# Substitutions in a minibinder for an AbrB family regulator

The starting design is a 71-residue minibinder that lays two helices against an AbrB family transcriptional regulator from Mycobacteriales, possibly a single domain of that protein.

Target sequence: MPTTKAILRHISVETPRTNHERPCAAHRKGKKAHFILAGDTHLVIVENDKAIRYCPPAAAEILDLAQQDLDTLRQQLGL

Starting binder: MTKFTGNSNNRNRLILLIILIIKLQRIIKYLREGPPDPEEARRLIDDATETLREAKSAARRLGLIPEEEED

Here is the predicted structure of the unmutated complex.
Amino acid sequence: MPTTKAILRHISVETPRTNHERPCAAHRKGKKAHFILAGDTHLVIVENDKAIRYCPPAAAEILDLAQQDLDTLRQQLGL
Amino acid sequence: MTKFTGNSNNRNRLILLIILIIKLQRIIKYLREGPPDPEEARRLIDDATETLREAKSAARRLGLIPEEEED
Repeated sequence: MPTTKAILRHISVETPRTNHERPCAAHRKGKKAHFILAGDTHLVIVENDKAIRYCPPAAAEILDLAQQDLDTLRQQLGL
Repeated sequence: MTKFTGNSNNRNRLILLIILIIKLQRIIKYLREGPPDPEEARRLIDDATETLREAKSAARRLGLIPEEEED
């Protein structure tokens, strides 16, 4: 488990001031693909000197997928 | 105009959200790779369910999940 202090160094919430190209990591391809624009508050994770950015709906999607995985596992295990 | 940086409460909520997501991913991976006995699997699924509820709450407080239908 990474320490709380180490997590803080690499994770932030950002609201960009410019429309530089900032692809959303959860929505890189498909009909939901989009860029994070100026004024869009979003999650930033820095890993290996690269910023990985998630829009607010991406956090919800990650949690929804986790819920679906749990529901599937519960069914498969007869619980 | 409102900035969403430097707030200690938001930093703590972000830390909590990350920890909860990591915990969720580990539990789900463990269950997928081969369930333990049924009692342990139930306990882990219940733990993951509570963890997910907490993560949704943290994400909502951070503004990463919109609060629609607020009354």

Residues belong to the binder unless labelled as the target's. On helix 1, L14 and I18 cover target strand residues V13 and I11, while I21, I28 and L31 follow a target helix and R32 forms a salt bridge with target D69. On helix 2, I45, A48 and L52 meet target L79, L70 and L63, respectively. Every structure and binding outcome here comes from computational prediction, not from measurement.

## I19R

Q: I19, on helix 1, grazes target T4. Should I19R be considered a downgrade from the starting design?

A: No, it is a predicted upgrade and becomes the current lead. R19 finds no stable partner, although F4 gains a backbone hydrogen bond to target T41. Arginine may suit an exposed position better than isoleucine does.

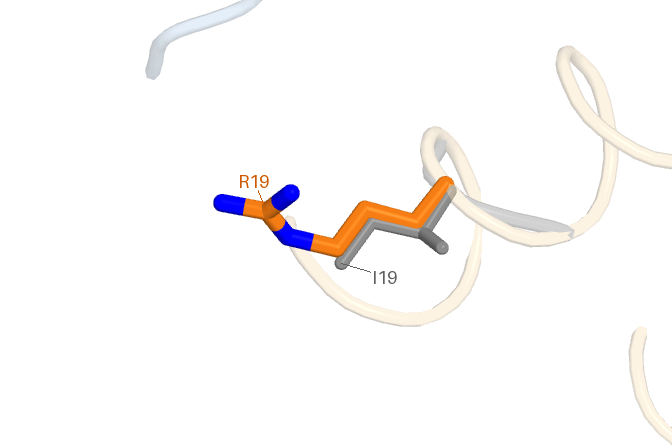
I19R, with the old binder laid onto the new pose: the old side chain is gray, the new one orange, and target residues, otherwise blue, are too distant to draw. Here and below, any dashes link polar atoms that lie close in one sampled model; only those that persist from model to model count as bonds in the text.

## I22R

Q: I22, on helix 1, rests against target R9 and I11. I22R would impair recognition of the target. True?

A: Not true; predicted recognition stays steady, and the lead is unchanged. R22 leans on target I45 instead, so its long carbon stem may be trading one nonpolar contact for another.

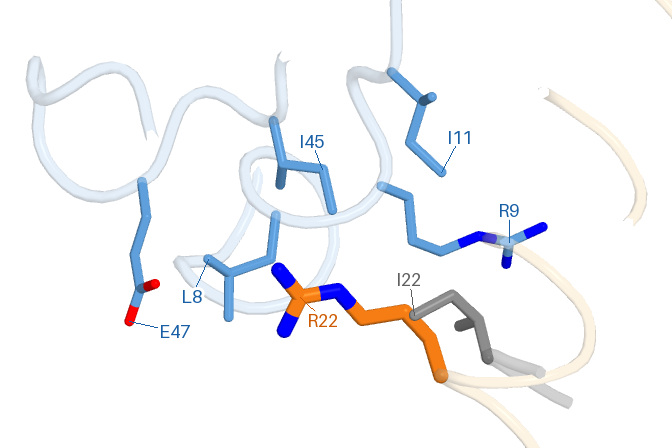
I22R beside target L8, R9, I11, I45 and E47.

## F4I/R26Y/K56Q/A59Y

Q: Loop residue F4 contacts target T41 and P56, and K56 on helix 2 hydrogen-bonds to target Q67. R26 and A59 brush target I7 and L63. Does F4I/R26Y/K56Q/A59Y damage the interface?

A: Yes, predicted binding suffers greatly, and the variant is dropped. It cannot be placed reliably, so no contacts explain the loss. Crowding by tyrosine in place of alanine is one possibility.

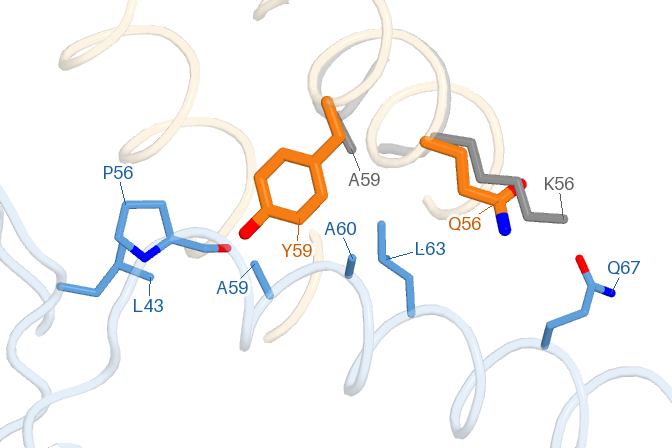
A59Y and K56Q laid onto the earlier pose, near target P56, A60, L63 and Q67.

## F4W/I22R

Q: F4 lies against target T41 and P56, and I22 against target R9 and I11. Which direction does binding move with F4W/I22R?

A: Nowhere; predicted binding stays flat, and the lead stands. W4 keeps only target T41, without the hydrogen bond, and R22 makes glancing contacts. Neither original side chain seems essential.

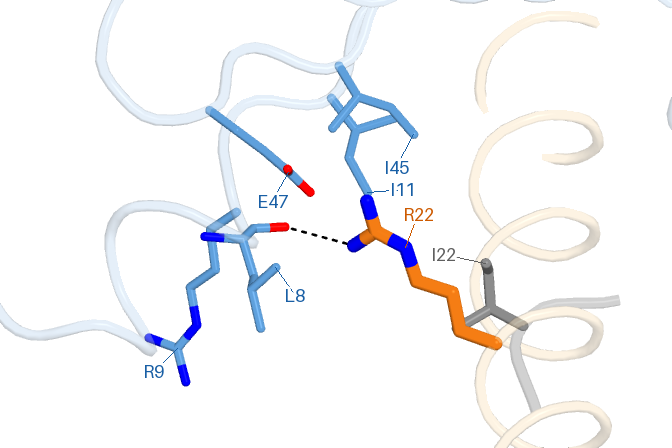
I22R among target L8, R9, I11, I45 and E47.

## T5S/I18W

Q: Loop residue T5 has no stable partner, while I18 on helix 1 touches target I11 and L43. Is T5S/I18W a downgrade from the current lead?

A: No, it is a large predicted upgrade, and both substitutions carry forward. W18 reaches target L43, Y54, A59 and I62, while S5 stays free and F4 loses its hydrogen bond. The broad ring plausibly fills a hydrophobic hollow between the target's strands and helix, though this pair does not isolate its effect.

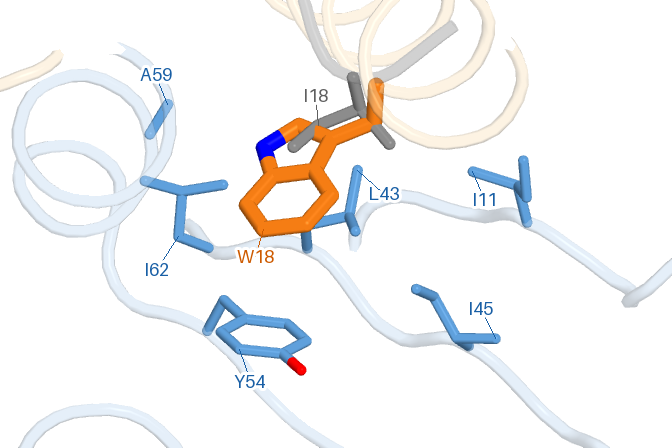
I18W with target I11, L43, Y54, A59 and I62.

## F4L/Q25N/R32Y/I45V

Q: F4 touches target T41 and P56, Q25 grazes target I62, R32 pairs with target D69, and I45 meets target R74 and L79. F4L/Q25N/R32Y/I45V would impair recognition. True?

A: True, predicted recognition is impaired, so the lead stays. L4 and V45 keep their partners, N25 loses touch, and Y32 hydrogen-bonds to target D69. Giving up the salt bridge may be the cost, but the other substitutions could contribute.

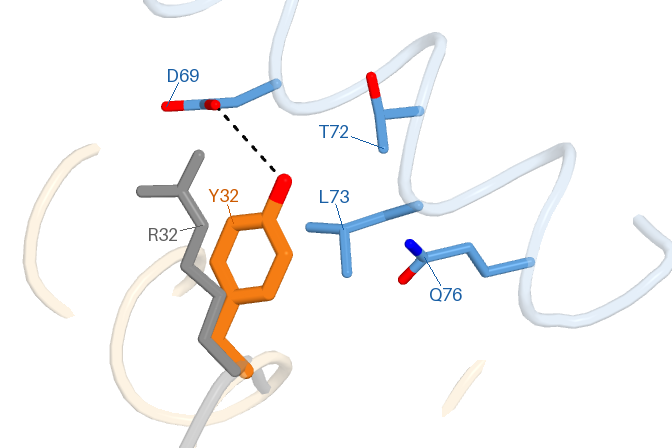
R32Y near target D69, T72, L73 and Q76.

## R32F/I65W

Q: R32 on helix 1 pairs with target D69, and loop residue I65 skims target A60 and L63. Can you tell whether R32F/I65W damages the interface?

A: Yes, modelled binding suffers badly, and neither substitution is kept. The binder shifts, with F32 against target L73 and W65 against target A60. Phenylalanine offers aspartate neither a charge nor a hydrogen bond, which may release an anchor; the tryptophan's bulk could also matter.

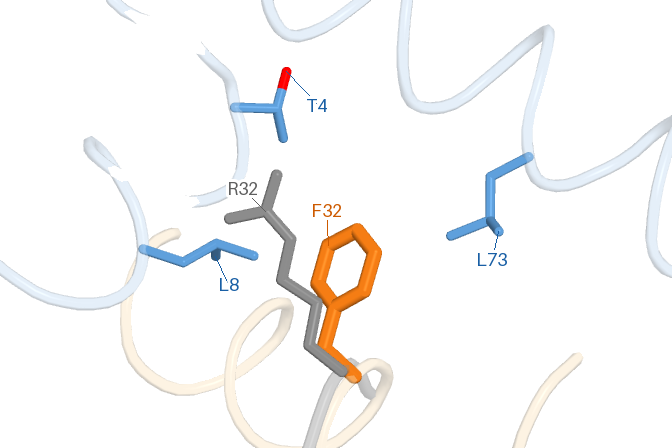
R32F, with the old binder laid onto the new pose, and target T4, L8 and L73.

## L31I/P38I/T51I/A58I

Q: L31 touches target L73, while P38, T51 and A58 on helix 2 have no lasting target contact. Which way does binding move with L31I/P38I/T51I/A58I?

A: Upward in the prediction, making this the current lead. I31 keeps target L73, I38 reaches target L77 and L79, and D46 gains a salt bridge with target R74. I51 and I58 stay off the target. Covering the target's terminal leucines may help, but no substitution earns the credit alone.

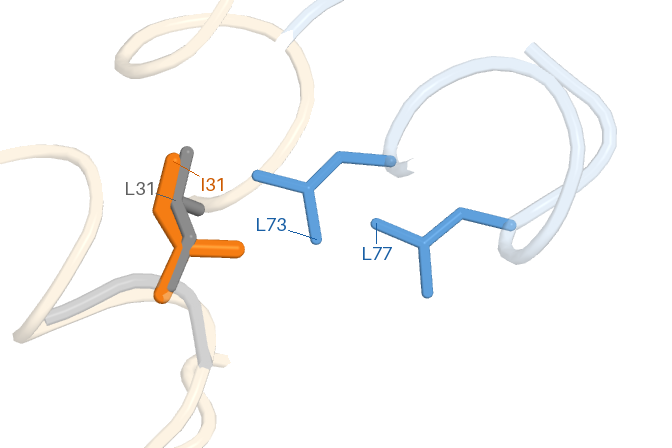
L31I beside target L73 and L77.

## M1S/I22R

Q: Terminal M1 has no regular partner, and I22 sits on target I11. Should M1S/I22R count as a downgrade?

A: No, it is predicted to be a lateral move and is not adopted. S1 stays free and R22 switches to target I45, apparently an even exchange.

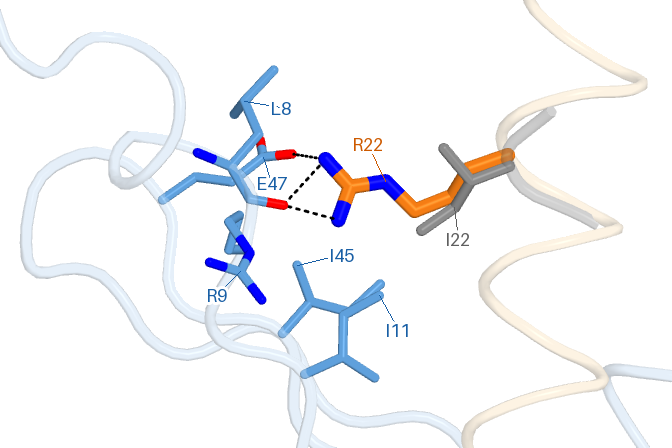
I22R with target L8, R9, I11, I45 and E47.

## N12R/I22R

Q: On helix 1, N12 has no stable partner and I22 touches target I11. N12R/I22R would impair recognition. True?

A: Not true; computed recognition holds, as does the lead. R12 stays free. R22 contacts target I45 and forms a salt bridge with target E47, but also approaches the positive target R9. Attraction and repulsion may cancel.

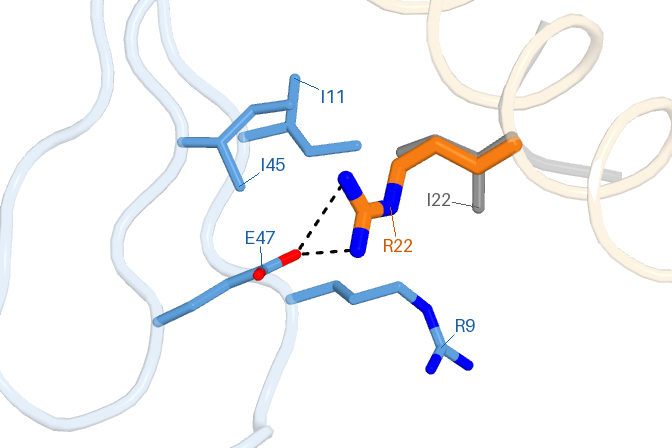
I22R near target R9, I11, I45 and E47.

## W18I/I22R

Q: W18 nestles among target L43, Y54, A59 and I62, and I22 touches target I11. Does W18I/I22R damage the interface?

A: Yes, predicted binding suffers greatly, and the lead stays. Both new residues touch target I11, and I18 retains target L43 but loses the rest of the hollow. Since I22R has been neutral elsewhere, removing the tryptophan is the likely cause.

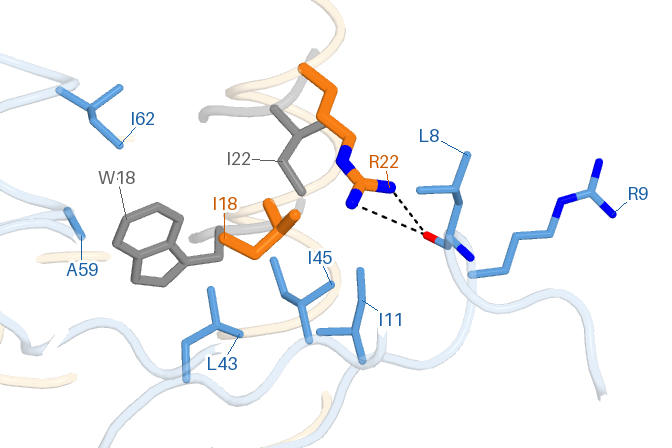
W18I and I22R with target I11, L43, I45, A59 and I62.

## F4Y/L14F/I22R/K23R

Q: F4 meets target T41 and P56, L14 covers target V13 and L43, I22 touches target I11, and K23 is free. Where does binding go with F4Y/L14F/I22R/K23R?

A: Steeply downward in the prediction, so nothing is kept. Y4 disengages, F14 adds target H42 and P56, R22 pairs with target E47, and R23 stays free. The lost loop contact or an oversized ring at position 14 could be responsible.

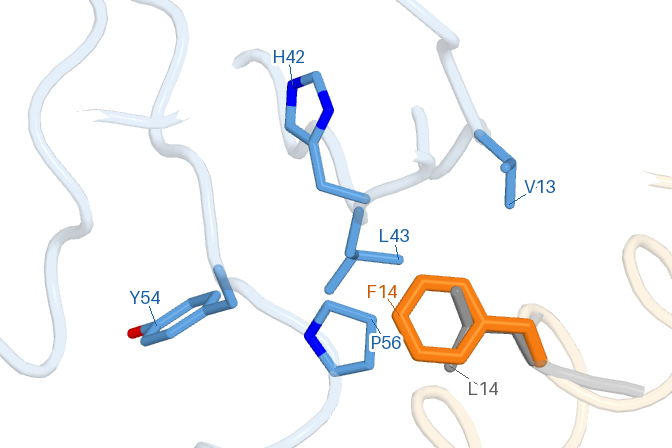
L14F among target V13, H42, L43, Y54 and P56.

## R42F/I45F

Q: On helix 2, R42 touches target L79, and I45 meets target L73 and R74. Is R42F/I45F a step down from the current lead?

A: No, the predicted move is essentially lateral, and the lead remains. Both rings cover target L77 and L79, and F45 also spans target L70, L73 and R74. However, I38 loses its contacts and D46 its salt bridge, which may offset the gain.

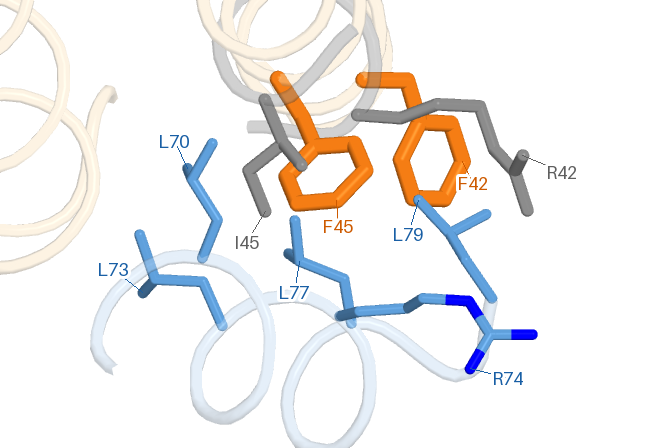
R42F and I45F with target L70, L73, R74, L77 and L79.

## I15T/D37S

Q: I15 on helix 1 lies across target I11, S12 and V13, while loop residue D37 has no stable partner. I15T/D37S would impair recognition. True?

A: True, modelled recognition weakens, and the variant is set aside. T15 only brushes the strand and S37 stays free; L14 loses target L43, and I38 loses target L79. The smaller, more polar threonine probably covers the strand poorly, though D37S may contribute.

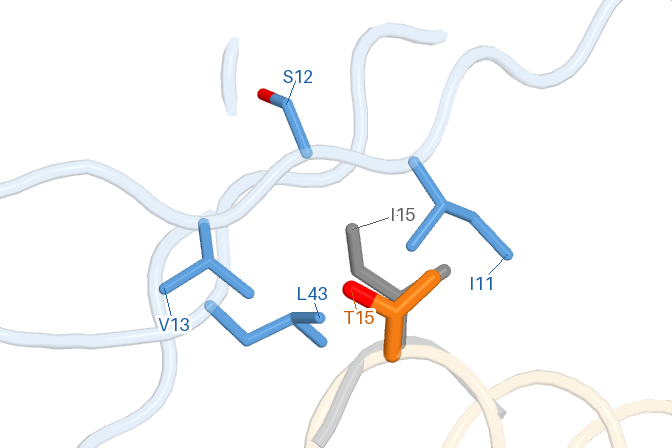
I15T beside target I11, S12, V13 and L43.

## R11L/R19E/I21A/I22F

Q: On helix 1, R11 hydrogen-bonds to target T15 and the backbone of target V13. R19 and I22 touch target I11, and I21 meets target A59 and L63. Does R11L/R19E/I21A/I22F harm the interface?

A: Yes, binding is expected to suffer severely, and the lead stands. L11 touches target V13 without the hydrogen bonds, E19 and A21 make only faint contact, and F22 adds target I45. Lost polar anchoring and thinner hydrophobic coverage are both plausible causes.

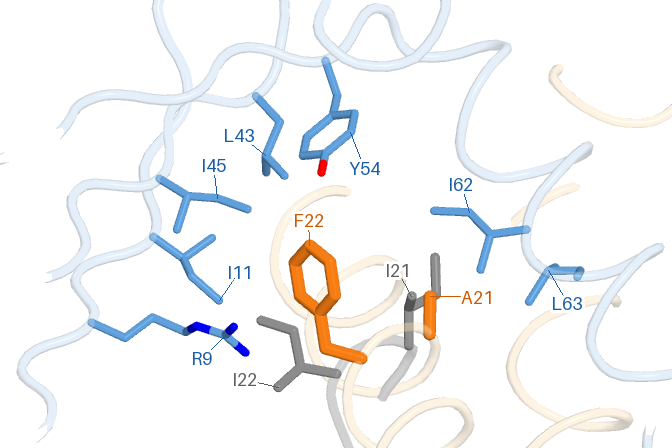
I21A and I22F with target I11, L43, I45, I62 and L63.

## K23R

Q: K23, on helix 1, makes no lasting contact with the target. Which direction does binding move with K23R?

A: Nowhere; computed binding is flat, and the lead keeps lysine. R23 preserves the charge and also stays free, suggesting that it contributes little to the loss with F4Y/L14F/I22R/K23R.

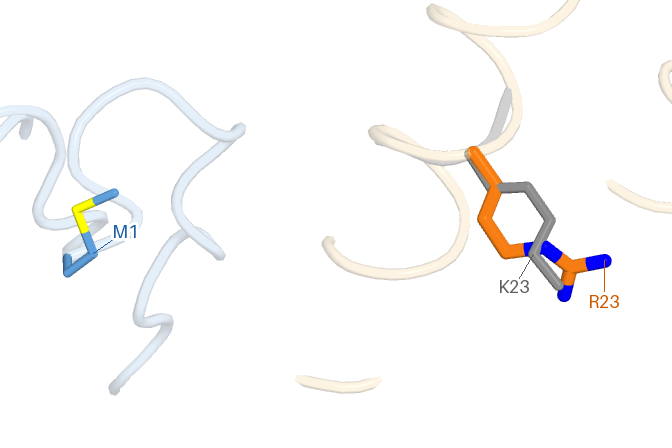
K23R with target M1.

## L14Q

Q: L14, on helix 1, covers target strand residues V13 and L43. Should L14Q be considered a downgrade?

A: Yes, a large predicted downgrade, so leucine stays. Q14 leaves those partners for target T41, while F4 loses target T41 and I15 loses target I11. A polar amide probably cannot replace leucine on this hydrophobic patch.

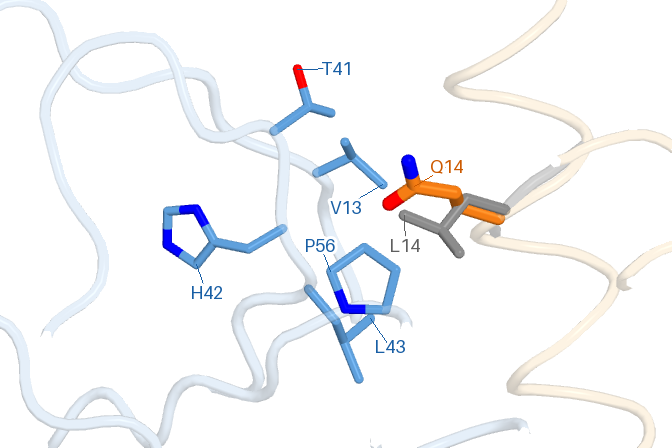
L14Q near target V13, T41, H42, L43 and P56.

## I31P

Q: I31, late in helix 1, rests on target L73. I31P would impair recognition. True?

A: True, predicted recognition is severely impaired, and the variant is dropped. No reliable binding arrangement emerges. Leucine and isoleucine both fit here, so the likely problem is that proline, lacking a backbone amide hydrogen, disrupts the helix.

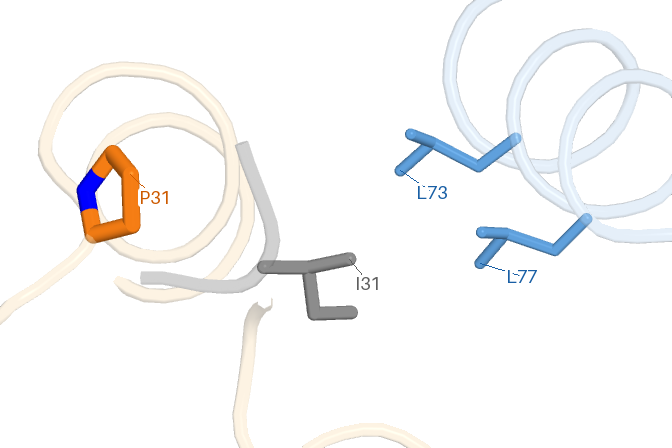
I31P laid onto the earlier pose, beside target L73 and L77.

## What this target wants from a binder

The best design combines T5S/I18W/I19R/L31I/P38I/T51I/A58I. It is predicted to bind far better than the start, with a confidently modelled interface.

Final binder: MTKFSGNSNNRNRLILLWRLIIKLQRIIKYIREGPPDIEEARRLIDDATEILREAKSIARRLGLIPEEEED

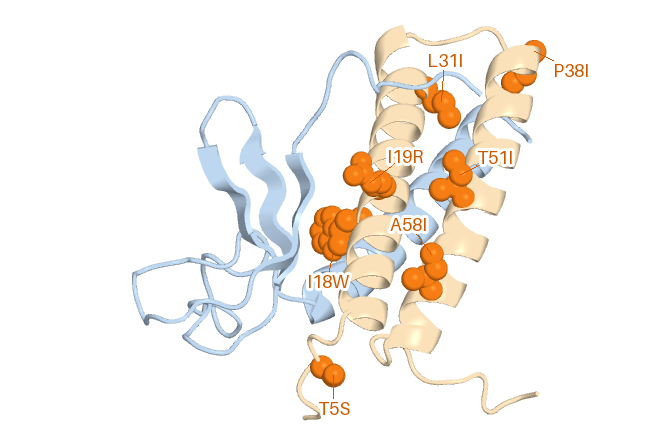
The final complex, with the target pale blue, the binder pale orange and side chains that differ from the start as orange spheres.

The predictions most clearly favor tryptophan at binder position 18, between the target's strands and helix, and leucine at 14, over target V13 and L43. Aliphatic side chains at 15, 21, 28, 31, 38 and 52 extend this hydrophobic face, although their individual contributions are less certain.

Around that face, the favored design keeps polar partners: R11 with target V13 and T15, R32 with target D69, D46 and T49 with target R74, and K56 with target Q67. Variants that replace R11, R32 or K56 all fare worse in prediction, but each also carries other substitutions. Arginine at 22 or 23 and paired phenylalanines at 42 and 45 are tolerated without predicted gain.

The predictions argue against glutamine at 14, shrinking the side chain at 18, and proline at 31. More tentatively, they disfavor a small polar residue at 15 and an uncharged aromatic ring opposite target D69.